User: The target is an Asp23 family protein from Geobacillus.

Target sequence: MNTFRYRKRSAVEATLLTIVMMCVRGQTEVALDDCEVFITVAQGGRCRVTVKMSIRYGAPVMEVCRQLQQHIAEEIAAMTPYVAEAVDIVVKRLVMPEKNA

Starting minibinder: MSEENYKIKFINENGEEVEIDPDSDEPYFGIHIEEKEDYIELSVTILFKDKKGRLGGLVPVIEVPKEKKEKLKEIIEEAKKELKKKYEEIMKQ

Modelled complex:
Amino acid sequence: MNTFRYRKRSAVEATLLTIVMMCVRGQTEVALDDCEVFITVAQGGRCRVTVKMSIRYGAPVMEVCRQLQQHIAEEIAAMTPYVAEAVDIVVKRLVMPEKNA
Amino acid sequence: MSEENYKIKFINENGEEVEIDPDSDEPYFGIHIEEKEDYIELSVTILFKDKKGRLGGLVPVIEVPKEKKEKLKEIIEEAKKELKKKYEEIMKQ
């Protein structure tokens, strides 16, 4: 399911989006199917990232979010000339494990 | 190190983004409503800090018949009441 849309974006925004999605996909406690990523590029090599996502029930919510924030900031700084001045996470809801047999 | 400007927020029962305060003892309620072809899927969440300081939650999922859509507000309030009772039992330990 596709819940987010981008209109035409710059090569910078596309690169940043790819990096952020790489980080998000690396988190096993995050439900990927409703994840939304918002990126704003500012002058001076600054960017702002917001990730709206659901987290699996029973996961350590704050630790998952903090680790993801740090990972995104580090990868952007390592792979691009940009620095994330904000990496905000919005927890949309907790989702039950897929087990229900 | 705890002075990062990076925010962690939760979408509350009113659809508002609220910043999670790790030092607060008050729980957060979240509500997700999704209308399906044959029923309404209602998810009610309580997010809380347990006695060990870990942020956990309870998340019952309720299938509401479409003919009861007009009673959805009442169903939500009853679910929140039941969920708060379970939370209080957990916190008593």

Model: All structures and outcomes here are computed predictions, with no experimental measurement behind them.

User: What happens with Y to N at position 6 and E to I at position 17 of the binder?

Model: Binder Y6 touches target Q69, A73, A86 and V87 and hydrogen-bonds to the A84 backbone. Binder E17 touches target V90 and forms a salt bridge with K52. The modelled interaction gets weaker, so the starting design remains the parent, the best design so far. N6 reaches only target Q69 and the V87 backbone, while I17 keeps V90 but loses the salt bridge. Either loss may outweigh a new salt bridge between binder K9 and target D88.

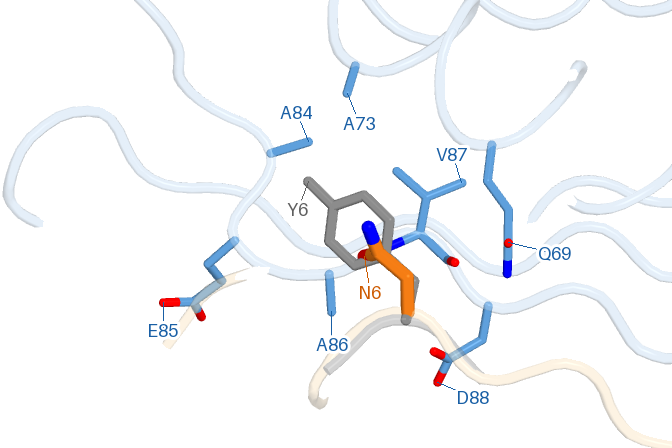
Y to N at position 6, with the old side chain gray, the new one orange and target residues, including Q69 and V87, blue. These views use one predicted model apiece and draw its polar contacts as dashes; a bond that most other predictions lack is treated as absent in the text.

User: What about K to Y at position 9 with I to F at position 46?

Model: Binder K9 touches target V90 and makes backbone hydrogen bonds with I89 and V91; binder I46 has no stable target contact. Predicted binding is essentially unchanged, and the parent stays. Y9 keeps those contacts and adds target D88, while F46 stays off the interface. Backbone pairing between strands probably tolerates different side chains here.

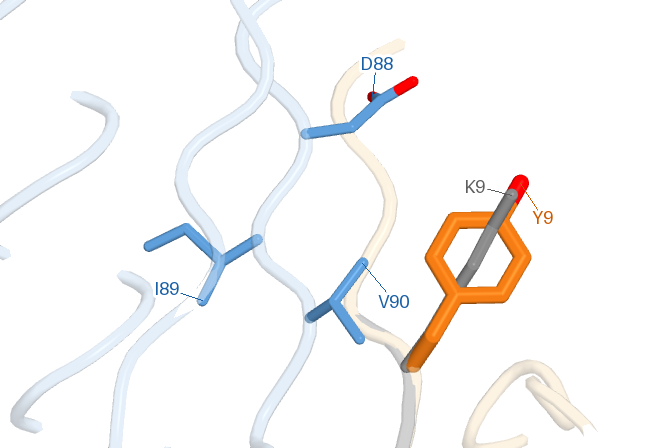
K to Y at position 9, beside target D88, I89 and V90.

User: And Y to F at position 6 with K to L at position 9?

Model: Binder Y6 spans the target's helix and strand and bonds to its A84 backbone, while binder K9 lies against target V90. The modelled interface holds about level, so neither replacement is kept. L9 preserves the contacts of K9. F6 retains the ring contacts without the hydrogen bond, and binder I8 loses target R66. The ring seems to matter more than its hydroxyl.

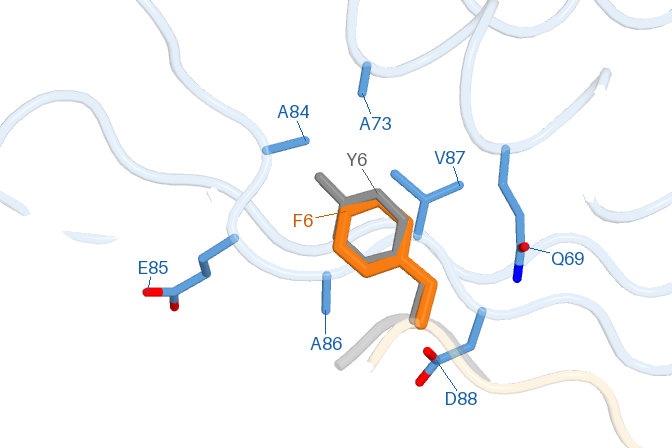
Y to F at position 6, near target Q69, A73, A84 and V87.

User: Suppose Y to F at position 6 comes with I to V at position 20?

Model: Binder Y6 has the same contacts around target A73 and V87, and binder I20 rests against target M62. This candidate is predicted to weaken binding and is dropped. F6 again keeps the ring contacts, but V20 no longer reaches M62. Since F6 is tolerated in the previous candidate, the shorter valine is the likelier cause.

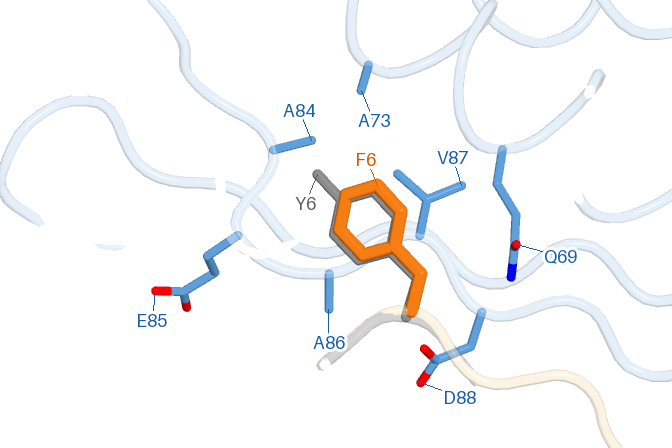
Y to F at position 6, with target Q69, A73, A86 and V87.

User: How do I to V at position 11 and I to Y at position 20 fare?

Model: Binder I11 touches target V90 and K92 and pairs with the V91 backbone; binder I20 meets target M62. The modelled interface deteriorates sharply, and the parent stays. The candidate has no reliable placement, so contacts cannot explain the result. Valine may cover too little, or tyrosine may crowd M62.

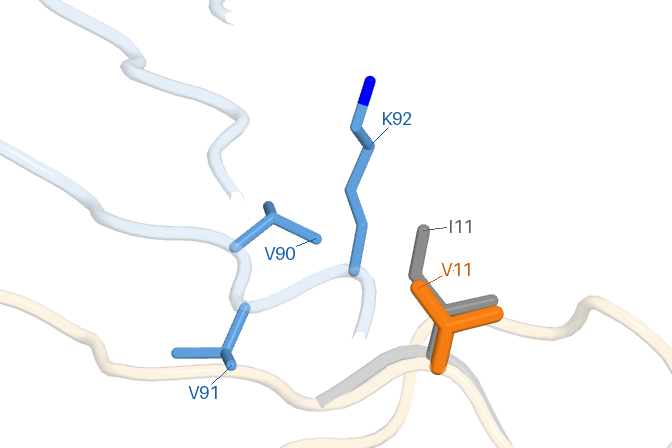
I to V at position 11, beside target V90, V91 and K92.

User: What follows from E to M at position 3 and I to A at position 31?

Model: Neither original binder residue contacts the target consistently. The modelled interaction gets stronger, making this candidate the parent. M3 now lies against Q70 on the target helix, while A31 makes no target contact. Methionine's flexible, nonpolar chain may extend the interface, though an indirect effect of A31 is also possible.

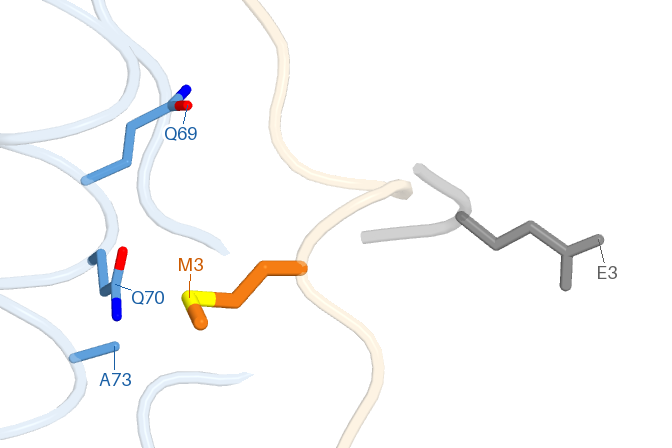
E to M at position 3, with the old binder overlaid on the new pose near target Q69, Q70 and A73.

User: What about Y to V at position 6 and I to F at position 8?

Model: In this parent, binder Y6 touches target E85 as well as its earlier partners, and binder I8 sits against M62, C65 and Q69 on the target helix. The pair is predicted to weaken binding greatly and is discarded. No dependable bound arrangement emerges. Losing the ring at position 6 or forcing one against the helix at position 8 could be responsible.

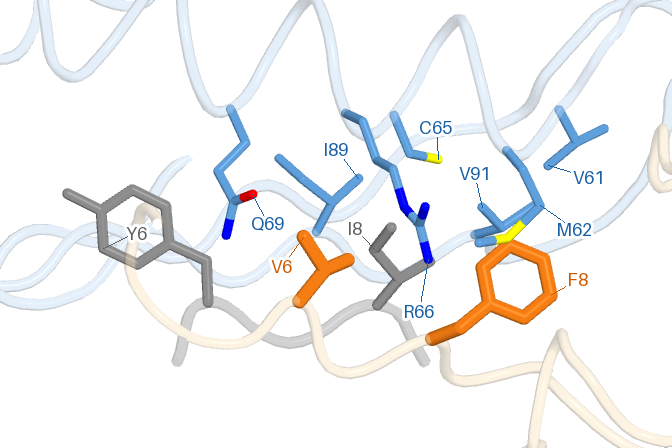
Y to V at position 6 and I to F at position 8, near target M62, C65, R66 and Q69.

User: And Y to M at position 6 with I to M at position 8?

Model: Binder Y6 again spans the target's helix and strand, with binder I8 against the helix. The modelled interaction gets much weaker, leaving the parent in place. M6 keeps only target Q69 and V87, whereas M8 retains the helix contacts and adds target R66. That suggests the missing ring is costly, although methionine's flexibility at position 8 may also hurt.

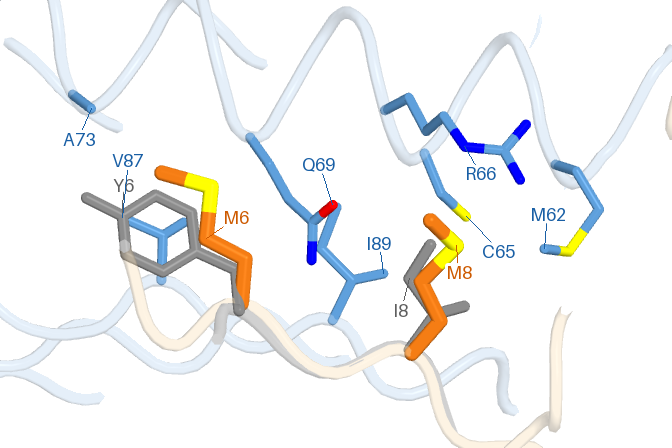
Y to M at position 6 and I to M at position 8, with target M62, R66, Q69 and V87.

User: What do I to F at position 8 and I to D at position 11 do?

Model: Binder I8 contacts target M62, C65 and Q69, and binder I11 covers target V90 and K92. The modelled interface deteriorates severely, so neither is kept. The binder cannot be placed with confidence. Plausibly, phenylalanine is too bulky, or aspartate puts an unfavorable charge beside nonpolar V90.

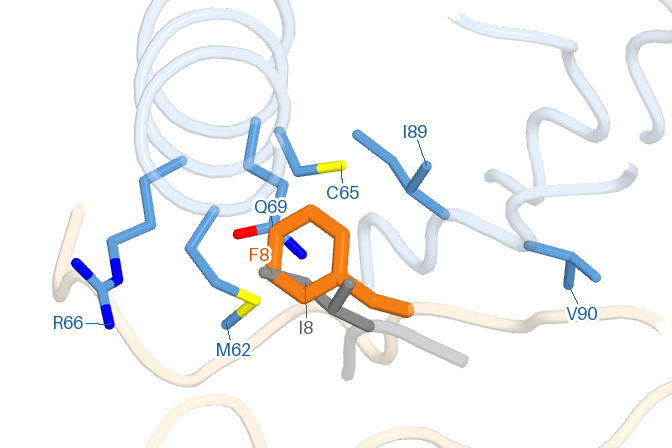
I to F at position 8, overlaid on the parent's pose near target M62, C65 and Q69.

User: How about I to L at position 20 and G to K at position 56?

Model: Binder I20 touches target M62, while binder G56 has no lasting target contact. The modelled interface improves, and both replacements enter the parent. L20 still meets M62, and K56 gains no partner, so their contacts do not explain the gain. Leucine's branching may fit better, or replacing glycine may steady the binder strand.

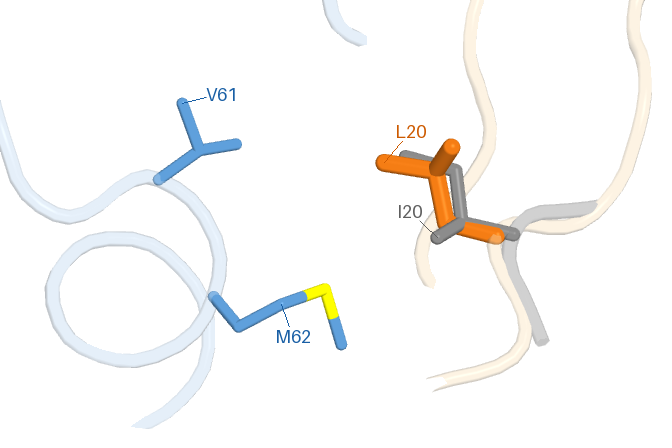
I to L at position 20, beside target V61 and M62.

User: What happens with Y to L at position 6 and I to L at position 11?

Model: Binder Y6 touches target Q69, A73, A86 and V87 and bonds to A84; binder I11 covers target V90 and K92. The modelled interaction gets weaker, and the parent stays. L6 keeps only Q69 and V87, and L11 loses V90. Binder M3, I8 and P22 also lose target Q70, R66 and M62, respectively. New backbone hydrogen bonds, from binder L6 to target Q69 and binder N5 to target V87, apparently cannot offset the looser packing.

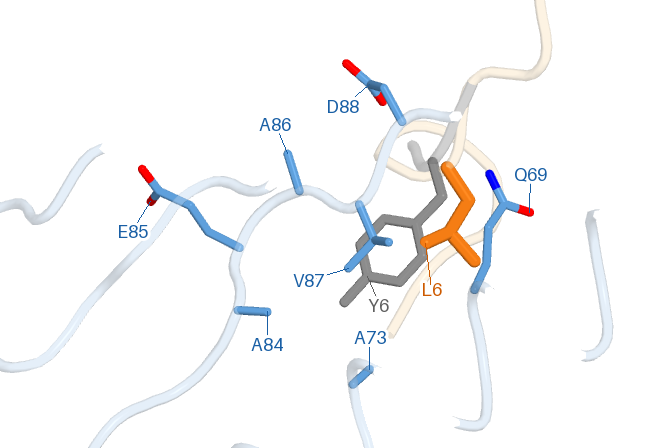
Y to L at position 6, near target Q69, A73, A86 and V87.

User: And K to Y at position 9 with P to L at position 22?

Model: Binder K9 pairs with the target strand around V90, and binder P22 touches target M62. This candidate is predicted to strengthen binding and becomes the parent. Both new residues keep the same partners, while binder G57 loses its backbone hydrogen bond to target Y57. Because Y9 appears in an earlier neutral pair, a snugger fit of L22 against M62 is plausible, but neither replacement is isolated.

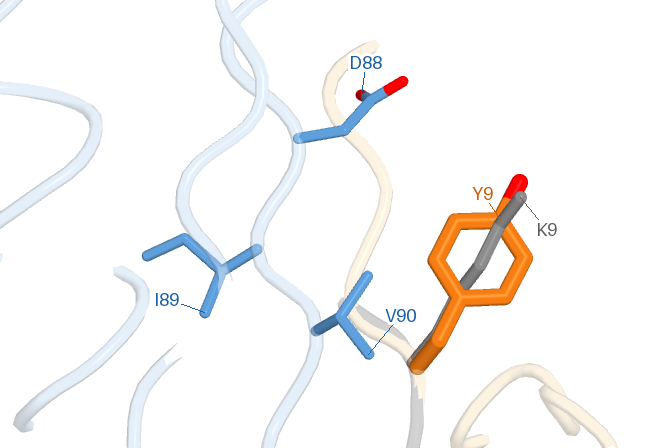
K to Y at position 9, alongside target D88, I89 and V90.

User: What about I to W at position 8 and H to V at position 32?

Model: Binder I8 nestles among target M62, C65, R66 and Q69, and binder H32 touches target R93. The modelled interaction gets far weaker, and the candidate is dropped. There is no trustworthy pose to inspect. Tryptophan may crowd the helix, as suspected for phenylalanine, though losing H32 could contribute.

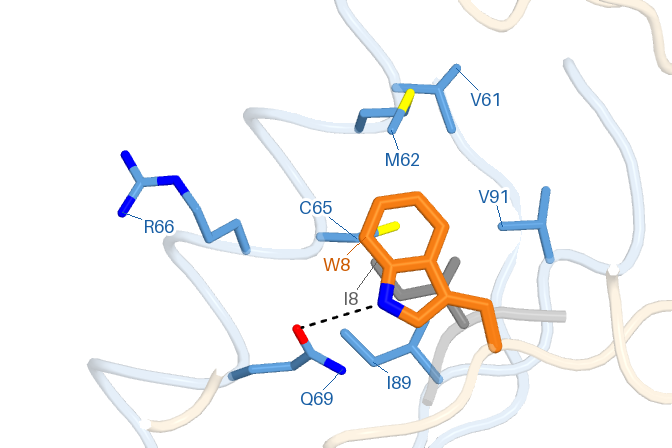
I to W at position 8, near target M62, C65, R66 and Q69.

User: How do V to L at position 59 and V to I at position 61 fare?

Model: Binder V59 touches target Y57 and L94; binder V61 has no regular target partner. The modelled interface deteriorates, so the parent stays. L59 keeps both contacts, I61 grazes target M96, and binder G57 regains its bond to target Y57. These contacts leave the decline unexplained; larger side chains might strain the binder's own packing.

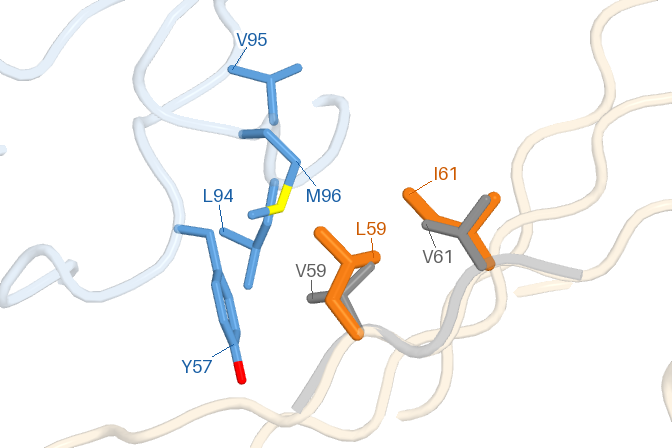
V to L at position 59 and V to I at position 61, with target Y57, L94 and M96.

User: Suppose Y to H at position 28 accompanies V to I at position 61?

Model: Neither binder Y28 nor binder V61 steadily touches the target. The pair is predicted to weaken binding and is not kept. H28 makes no target contact, I61 again brushes target M96, and the bond from binder G57 returns. I61 is common to both weaker candidates, which makes it suspect without proving it responsible.

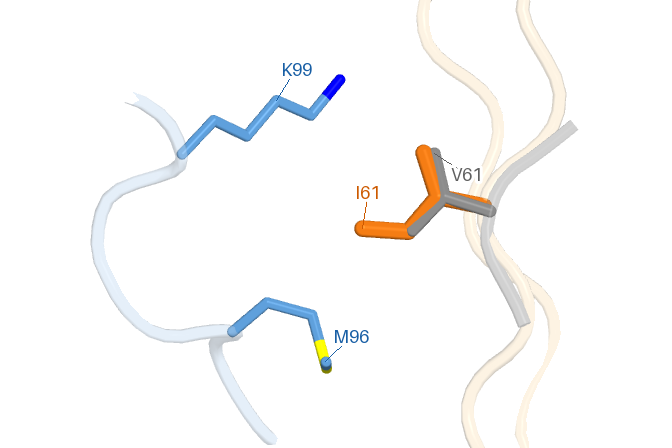
V to I at position 61, near target M96 and K99.

User: What do D to K at position 23 and L to I at position 55 do?

Model: Binder D23 has no persistent target contact, while binder L55 touches target M62. The modelled interaction gets weaker, and the parent stays. K23 remains off the interface and I55 keeps M62, but binder L22 loses it, while binder Y9 gains target D88. Either replacement may disturb the loop carrying L22.

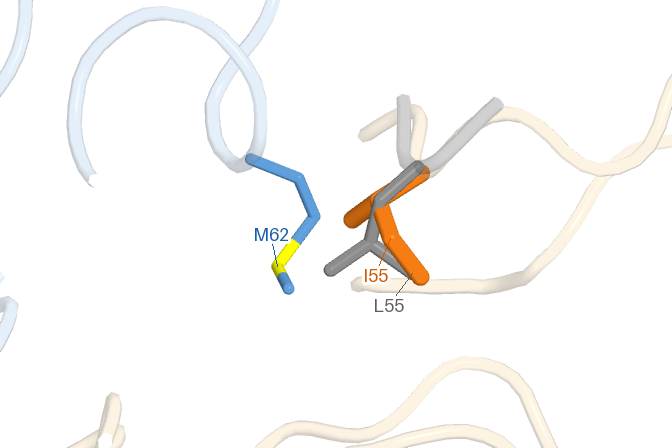
L to I at position 55, beside target M62.

User: Which design is best overall, and what does this target want from a binder?

Model: The best carries M3, Y9, L20, L22, A31 and K56. Its predicted binding is far stronger than the starting design's, and its interface is modelled with confidence.

Final sequence: MSMENYKIYFINENGEEVELDLDSDEPYFGAHIEEKEDYIELSVTILFKDKKGRLKGLVPVIEVPKEKKEKLKEIIEEAKKELKKKYEEIMKQ

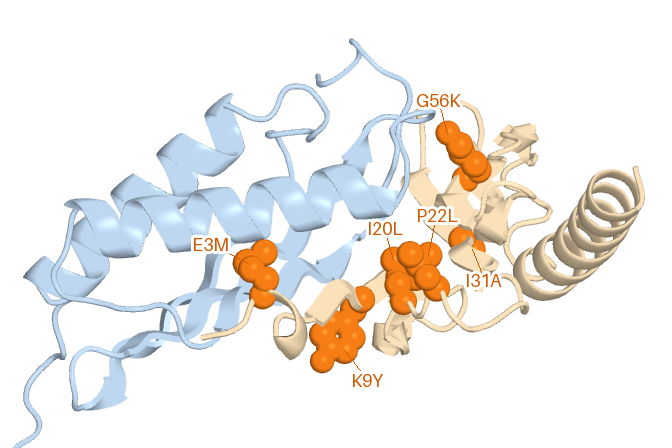
The whole final complex, with the target pale blue, the binder pale orange and side chains that differ from the start as orange spheres.

The predictions favor a binder strand, positions 7 to 11, whose backbone pairs with target I89 and V91. Around it, they favor an aromatic ring at binder position 6, isoleucine at 8 against the target helix, and isoleucine at 11 over target V90 and K92. Binder position 9 accepts lysine, leucine or tyrosine.

They also favor leucines at binder positions 20, 22 and 55 around target M62, methionine at 3 near target Q70, and keeping glutamate at 17 opposite target K52. They disfavor nonaromatic residues at binder position 6, bulky rings at 8, aspartate at 11, valine or tyrosine at 20, and enlarging the valines at 59 and 61. Because every replacement comes in a pair, each single-position preference remains an inference.